Client: The target is a bacterial glutaredoxin, and the site mixes aromatic and charged side chains across helices and loops. How does a nanobody cover the greasy parts while satisfying the polar ones?

Consultant: We can judge that one set of mutations at a time. Every structure and binding effect here comes from computation, not experiment.

Client: The target sequence is: MRQAEVVVYLSRSCFYCIRAKHLLHNKGVSYASIIVDSDPALWDEMEARSGRSTVPQIFIDKHPIGGFSDMAELDRQGLLNPLLFPTTD

The starting nanobody, numbered sequentially rather than by an antibody scheme, is: QVQLVETGGGLVQAGGSLRLSCVASGGISSIEIMGWFRQAPGKERDFVAGIEPEGGSTYYQDSVKGRFTISRDNAKNTVYLQMNSLKPEDTAVYYCKAGLRGRGGGDGGGGVWGRGTLVTVSS

Co-folded model of the target and the binder:
């Protein structure tokens, strides 16, 4: 197994961003943070990639999986771990 | 409309304690998480602590762990921040924030802010 590439678009004043980071930390996952505060270009980039205008937006192996609620639902269903730690086989 | 009112700020000496309160009113059934951010002079607003509904998690910025405790009283729709062992670097305007359920395409956006309460810690 490997760890997937995880990228998260975040705002410093967002509770759901705090919750998303906490969930990923508990999984032992390394991720890249893209802080969109005060940067319209990064905000536009997030919207173009995700189709959404809210934070956070989480990408796993470059696939948009949505925001915190989407990630938490995948976790509740037991579907998040296979995405974060895909088999090499 | 959710409305948040903070109280409990003031002047305190280093090493002292304060308890902040945030009372929520209005569409409170839509609140999914509440907590505190703070803004020191010349700095951006930064996370302090958060608390989920009954039985849920609490969250703390590393610099306040062990000194601050967030709690809630659901009967009063109130969230508290007990701040102990206060340091001059804790001086800031403290803002209550409520994160709302089912916002902005399902999550990740928005919320409601209080007006803030000033905490000054003198050395």
């Amino acid at each position: 197994m490997r760890q997937a590439e995880v990228v998260v678009y975040l705002s410093r004043s967002c509770f759901y961003c705090i919750r998303a980071k906490h969930l990923l930390h508990n999984k032992g996952v390394s991720y890249a943070s893209i802080i969109v505060d005060s940067d319209p270009a990064l905000w536009d980039e997030m919207e173009a990639r995700s189709g959404r205008s809210t934070v956070p937006q989480i990408f796993i192996d470059k696939h948009p999986i949505g925001g915190f609620s989407d990630m938490a639902e995948l976790d509740r269903q037991g579907l998040l771990n296979p995405l974060l730690f895909p088999t090499t086989d | 409309q959710v409305q948040l009112v903070e109280t409990g700020g003031g002047l305190v000496q280093a090493g002292g304690s304060l308890r902040l309160s945030c009372v929520a009113s209005g569409g409170i059934s839509s609140i999914e998480i509440m907590g505190w951010f703070r803004q020191a002079p010349g700095k951006e607003r930064d996370f302090v602590a958060g608390i989920e509904p009954e039985g849920g998690s609490t969250y703390y910025q590393d610099s306040v762990k062990g000194r601050f405790t967030i709690s809630r009283d659901n009967a009063k729709n109130t969230v508290y921040l007990q701040m102990n062992s206060l340091k001059p670097e804790d001086t800031a305007v403290y803002y209550c924030k409520a994160g709302l359920r089912g916002r902005g395409g399902g999550d990740g956006g928005g919320g409601v802010w209080g007006r803030g309460t000033l905490v000054t810690v003198s050395s």

Consultant: In the starting model, the binder's CDR1, CDR2 and framework meet the target helix bearing Phe15, Tyr16, Ile18, Arg19 and His22. Each round mutates the incumbent, the best design so far.

Client: The first round combines Y59G, G104H and G105K. In CDR2, Tyr59 rests on target Ile18, Arg19 and His22, while the CDR3 glycines graze target Thr54 and Arg52. What does this do to the strength of the complex?

Consultant: It is predicted to weaken it greatly, and no reliable pose emerges. Losing the tyrosine ring is a plausible cause, though the other mutations may contribute.

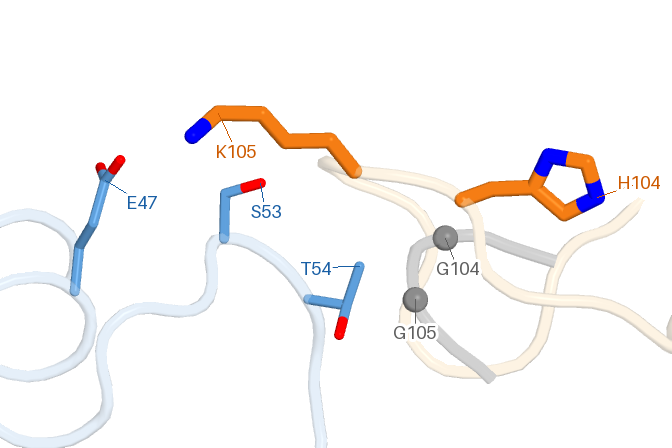
G105K and G104H laid onto the earlier pose near target Glu47, Ser53 and Thr54, with old side chains gray, new ones orange and target residues blue. Each close-up shows one of several predicted models, with close polar atoms joined by dashes; only those that persist from model to model count as bonds in the text.

Client: Will G50L, K97H and R101Y let the binder engage more strongly? Gly50 brushes target Phe15, Arg101 brushes Tyr16, and Lys97 lies against Phe15 while hydrogen bonding to the Ser13 backbone.

Consultant: No, about as strongly in the prediction, so the incumbent stays. Leu50 packs against target Phe15 and Ile18, His97 keeps Phe15 but loses the hydrogen bond, and Tyr101 finds no lasting partner. Gains and losses may cancel.

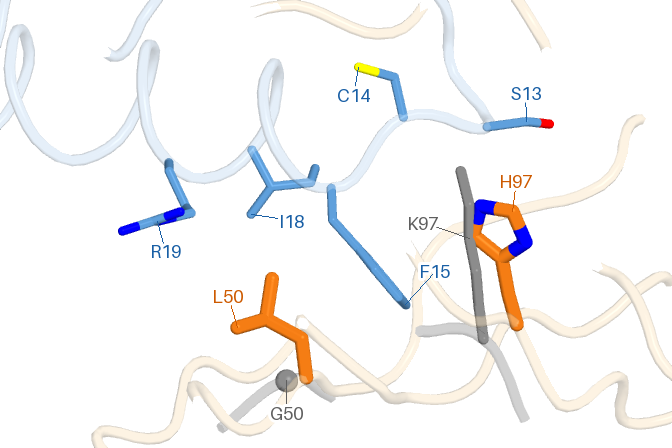
K97H and G50L beside target Ser13, Phe15 and Ile18.

Client: Suppose G105L, G106R and G109W enter CDR3, where only Gly105 of the three even grazes the target, at Arg52. What happens to binding?

Consultant: It would probably weaken. The pose shifts, and Arg106 meets target Trp43 and forms salt bridges with Asp44 and Glu47, but Leu105 and Trp109 hardly touch. Exposed salt bridges may not repay the cost of rearranging the loop.

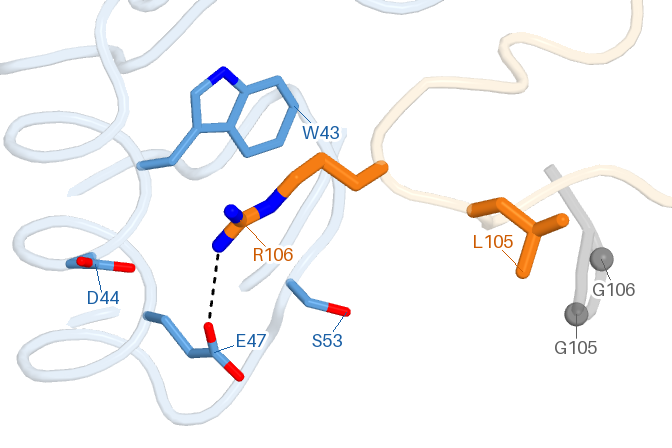
G106R and G105L near target Trp43, Asp44 and Glu47, with the old binder laid onto the new pose.

Client: What does G106T alone do to the complex? Gly106 has no lasting target contact.

Consultant: Nothing notable is predicted, and the starting design remains the incumbent. Thr106 only skims target Tyr16, Thr54 and Val55, apparently too lightly to matter.

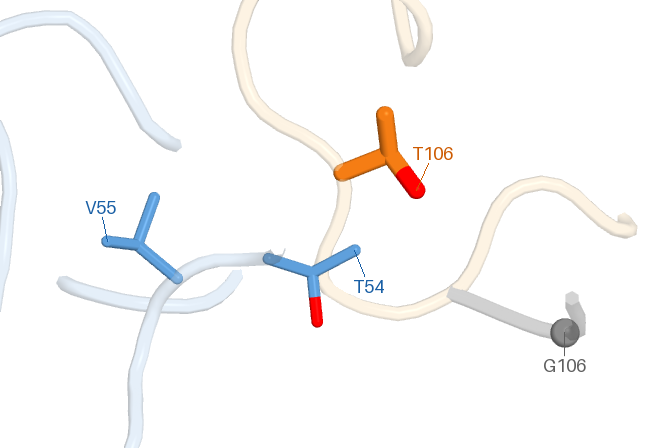
G106T near target Thr54 and Val55, with the old binder laid onto the new pose.

Client: Will G35L, E52I and L100I tighten the hold? Gly35 grazes target Phe15, Glu52 forms a salt bridge with Arg19, and Leu100 grazes Tyr16.

Consultant: No, predicted binding is far weaker, without a trustworthy pose. Isoleucine cannot pair with the arginine's charge, and leucine at 35 may crowd target Phe15.

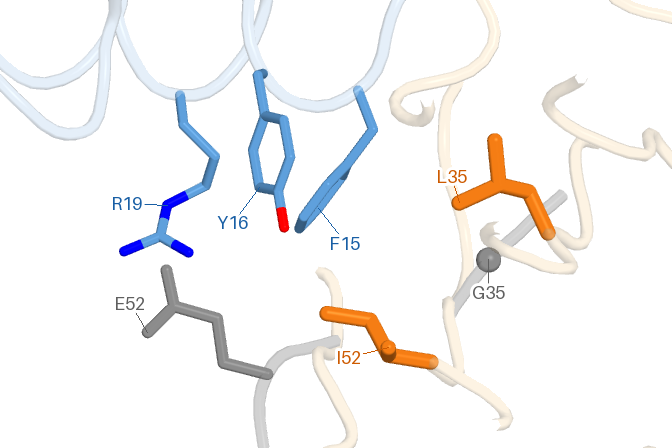
G35L and E52I beside target Phe15, Tyr16 and Arg19.

Client: Suppose CDR3 takes G104Q, G106T and D107N. Gly104 brushes target Thr54, Gly106 has no steady partner, and Asp107 brushes Thr54, Val55 and Pro56.

Consultant: Binding would likely improve, and this becomes the incumbent. In a shifted pose, Gln104 packs against target Tyr16 and Asn107 against Trp43, while Thr106 touches only lightly. The binder's Gly105 gains a backbone-to-backbone hydrogen bond with target Val55, and its Phe37 reaches Ile18. The loop seems better seated, and since G106T alone did little, the other mutations probably matter.

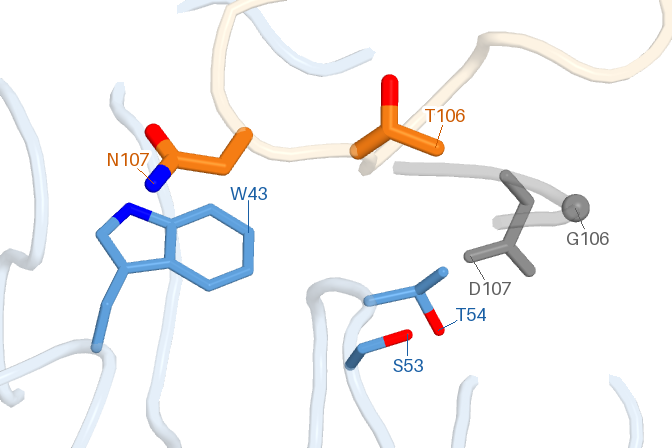
D107N and G106T near target Trp43, Ser53 and Thr54, with the old binder laid onto the new pose.

Client: What do I33W, K97S and Q104Y do to the complex? Ile33 and Lys97 contact target Phe15, Lys97 also hydrogen bonds to Ser13, and Gln104 rests on Tyr16.

Consultant: They weaken it sharply in the model. Trp33 spreads over target Ser13 through Tyr16, but the pose moves and Ser97 and Tyr104 lose touch. Despite new hydrogen bonds elsewhere, the binder loses its Glu44 salt bridge to target Arg12, its Glu32 bond to Tyr16 and its Phe37 packing on Phe15. The new contacts appear to displace better ones.

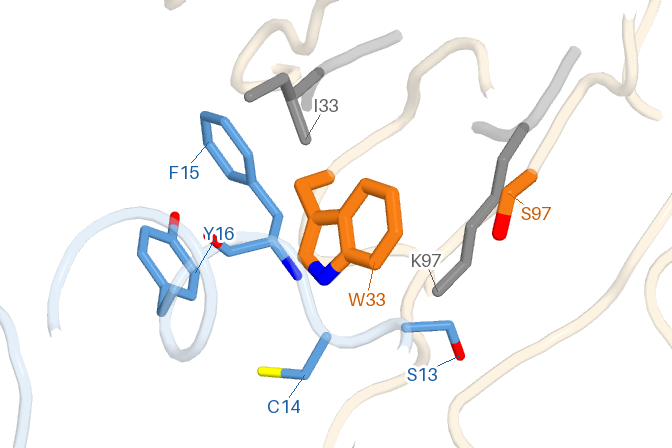
I33W and K97S beside target Ser13, Cys14, Phe15 and Tyr16.

Client: Will R103V and G105M make it engage more strongly? Arg103 has no steady contact, and Gly105 makes that backbone bond with target Val55.

Consultant: Yes, more strongly by prediction, giving a new incumbent. Met105 keeps the bond and nestles against target Ser11, Ser13, Cys14 and Val55, while Val103 just brushes Tyr16. Binder Glu32 gains packing on Tyr16 and a salt bridge to Arg19, and Tyr59 picks up Ile18 as Phe37 releases it. Flexible, nonpolar methionine plausibly fills a hollow, though its effect is not isolated.

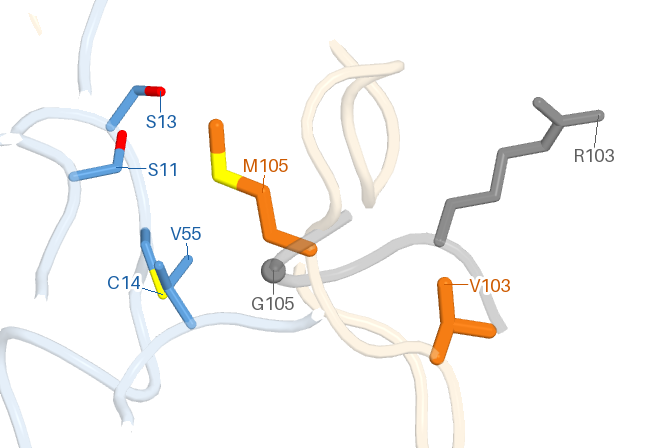
G105M and R103V, with target Ser11, Ser13, Cys14 and Val55.

Client: Suppose Q104G and T106G restore two glycines. Gln104 now packs against and hydrogen bonds to target Thr54, and Thr106 skims Trp43, Ser53 and Thr54.

Consultant: Binding would probably weaken. Gly104 loses the hydrogen bond, while Gly106 skims the same residues. That lost bond and a floppier loop may outweigh binder Phe47's added contact with target Phe15.

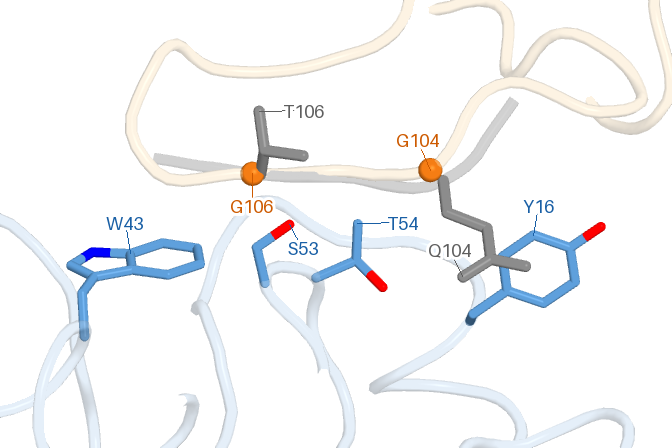
T106G and Q104G near target Tyr16, Trp43, Ser53 and Thr54.

Client: What do E32M and G35R in CDR1 do? Glu32 packs against and hydrogen bonds to target Tyr16 and pairs with Arg19, while Gly35 grazes Phe15.

Consultant: They greatly weaken the predicted complex, leaving no dependable pose. Methionine cannot replace the carboxylate's polar bonds, and arginine may not fit beside target Phe15.

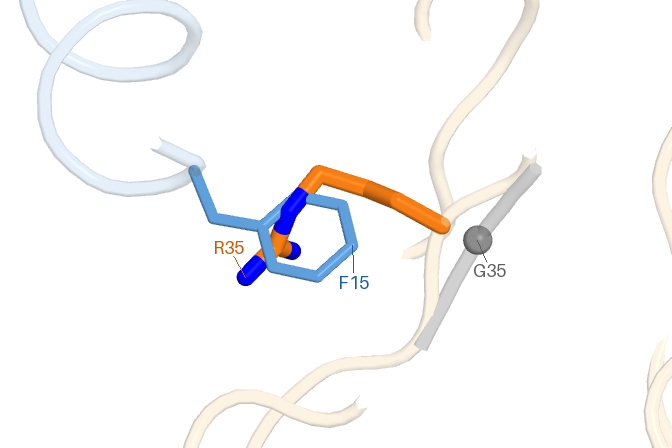
G35R laid onto the earlier pose beside target Phe15.

Client: Will E32S, Y59V and M105L strengthen engagement? Glu32 holds target Tyr16 and Arg19, Tyr59 covers Ile18, Arg19 and His22, and Met105 sits against Ser11, Ser13, Cys14 and Val55.

Consultant: No, computed binding is much weaker and the pose is uncertain. Three well-connected side chains shorten together, so none can take the blame alone.

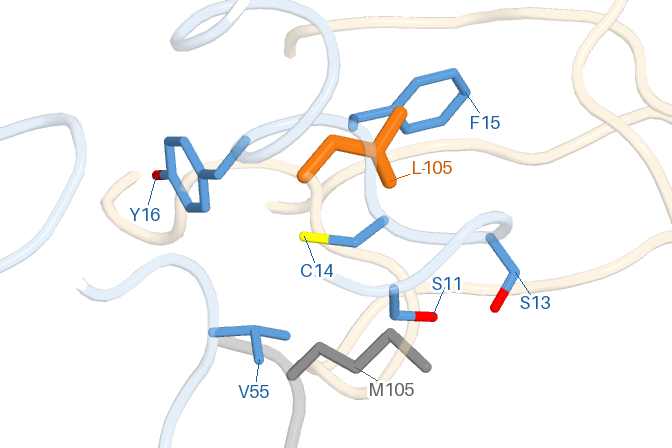
M105L laid onto the earlier pose near target Ser11, Ser13, Cys14 and Val55.

Client: Suppose we take Y59H and N107D. Tyr59 has those same helix contacts, and Asn107 packs against and hydrogen bonds to target Trp43.

Consultant: Binding would probably weaken. Asp107 keeps both interactions, but His59 holds only target Ile18 and His22, and binder Glu32 loses Tyr16. The smaller ring may support the helix less well, though the added charge could also cost something.

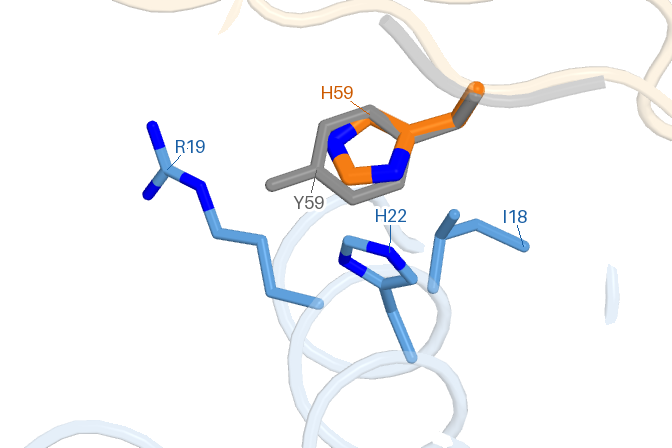
Y59H beside target Ile18, Arg19 and His22.

Client: What does P53V do to the complex? Pro53, in CDR2, has no lasting target contact.

Consultant: It is predicted to strengthen it, and this becomes the incumbent. Val53 has no steady contact either, so the contacts do not explain the gain. Replacing proline might let CDR2 settle differently.

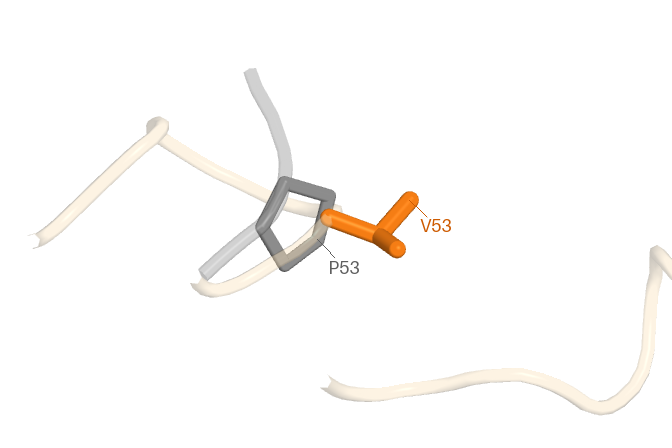
P53V, with no target residue close enough to be drawn.

Client: Will Y59R and T106Q give a stronger grip? Tyr59 still covers target Ile18, Arg19 and His22, and Thr106 skims Trp43, Ser53 and Thr54.

Consultant: No, a far weaker one is expected. Arg59 retains only a hydrogen bond to target His22. Gln106 packs against Thr54, but binder Asn107 loses its bond to Trp43. Lost ring packing and a positive charge near target Arg19 could both hurt.

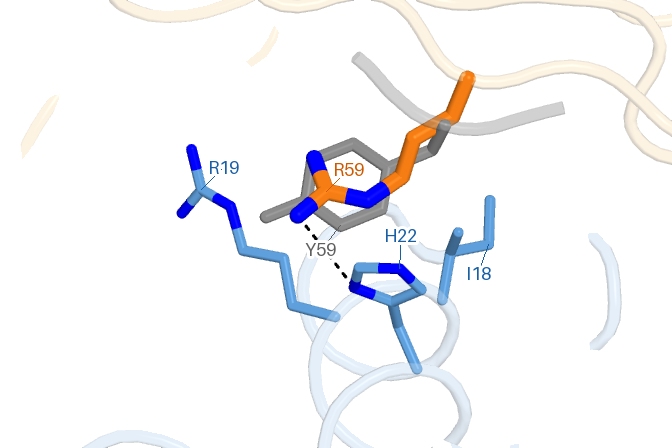
Y59R beside target Ile18, Arg19 and His22.

Client: Suppose Y59S alone replaces that tyrosine on the same three helix residues. What happens?

Consultant: Binding would probably weaken a great deal. Ser59 scarcely reaches target Ile18 and His22, and binder Phe37 picking up Ile18 does not compensate. This isolates position 59 and suggests that the ring's broad coverage matters, since a hydroxyl alone is not enough.

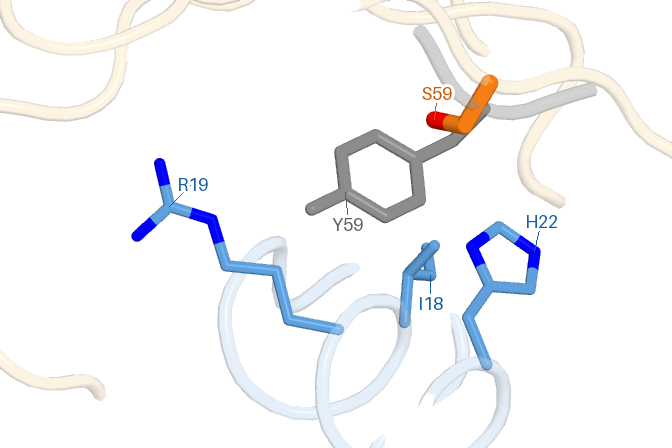
Y59S beside target Ile18, Arg19 and His22.

Client: What do Y59N, A98F and M105I do? Tyr59 covers that helix patch, Ala98 grazes target Phe15, and Met105 contacts Ser11, Cys14 and Val55.

Consultant: They weaken the modelled complex severely. Asn59 keeps only target His22, and Phe98 still just grazes Phe15. Ile105 retains Cys14, Val55 and the backbone bond but misses Ser11. Given Y59S, losing the ring could account for much of this.

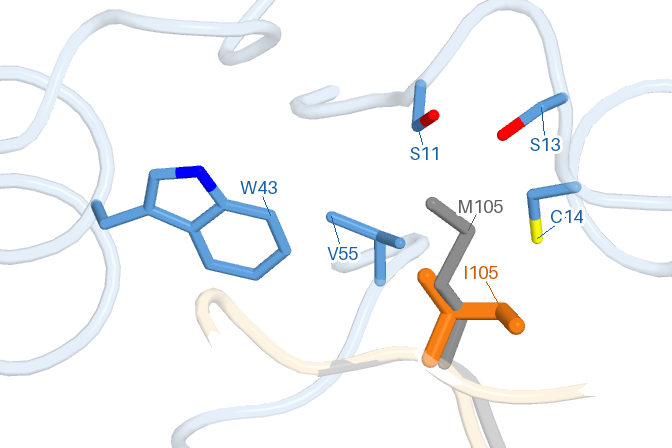
M105I near target Ser11, Cys14 and Val55.

Client: Will G35E, G102N and N107I increase engagement? Gly35 brushes target Phe15, Gly102 brushes Tyr16, and Asn107 packs against and hydrogen bonds to Trp43.

Consultant: No, predicted binding falls steeply, with no credible pose. Isoleucine's side chain cannot hydrogen bond to the tryptophan. Leucine, arginine and glutamate at 35 all accompany a lost pose, suggesting little room there, though none appears alone.

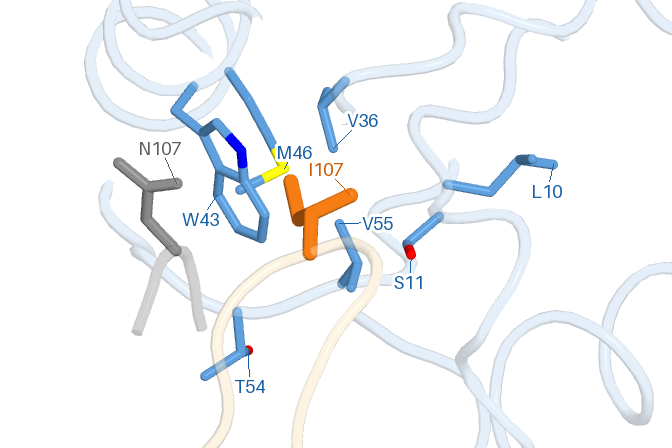
N107I laid onto the earlier pose near target Trp43, Thr54 and Val55.

Client: Suppose I33F and Y59W go in. Ile33 touches target Phe15, and Tyr59 spans Ile18, Arg19 and His22.

Consultant: Binding would probably weaken. Phe33 reaches target Phe15, Tyr16 and Arg19, but binder Glu32 loses its salt bridge to Arg19. Trp59 keeps Arg19 and His22, leaving Ile18 to binder Phe37. The larger rings seem to disturb the existing fit.

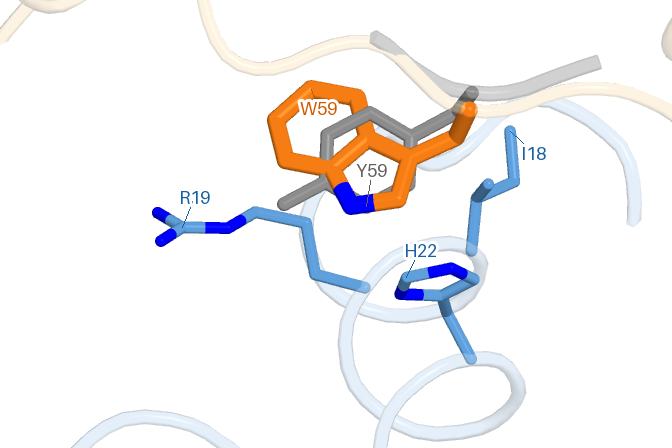
Y59W beside target Ile18, Arg19 and His22.

Client: Which design is best overall?

Consultant: The one carrying P53V, R103V, G104Q, G105M, G106T and D107N. It is predicted to bind far better than the start, with a confidently modelled interface.

Its sequence is: QVQLVETGGGLVQAGGSLRLSCVASGGISSIEIMGWFRQAPGKERDFVAGIEVEGGSTYYQDSVKGRFTISRDNAKNTVYLQMNSLKPEDTAVYYCKAGLRGVQMTNGGGGVWGRGTLVTVSS

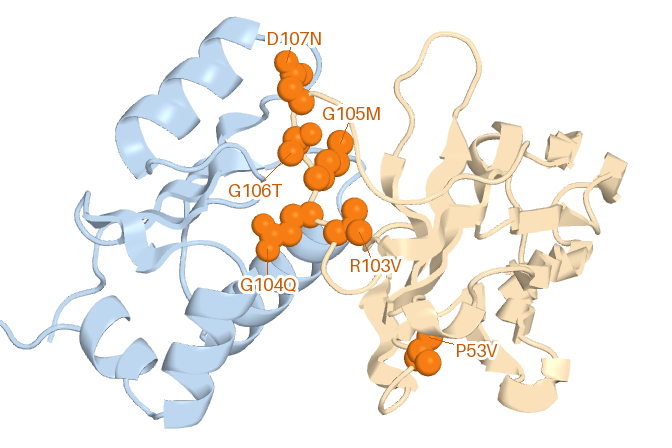
The final complex, with the target pale blue, the binder pale orange and side chains that differ from the start as orange spheres.

Client: So what does this target want from a binder?

Consultant: On the target helix, the predictions favor a tyrosine at binder position 59 across Ile18, Arg19 and His22, with acidic Glu32 and Glu52 pairing with Arg19. The binder's Ile33, Phe37 and Lys97 surround target Phe15, Phe47 covers Ile18, and Glu44 pairs with Arg12.

In CDR3, they favor a flexible nonpolar Met105 against target Cys14 and Val55, with its backbone bonded to Val55. Polar Gln104 and Asn107 supply hydrogen bonds to target Thr54 and Trp43. Valine is preferred to proline at binder position 53, for unclear reasons.

They argue most clearly against shrinking binder Tyr59. Less certainly, because those mutations come in groups, they disfavor removing the acids at binder positions 32 and 52, putting large rings at 33, or replacing Gly35.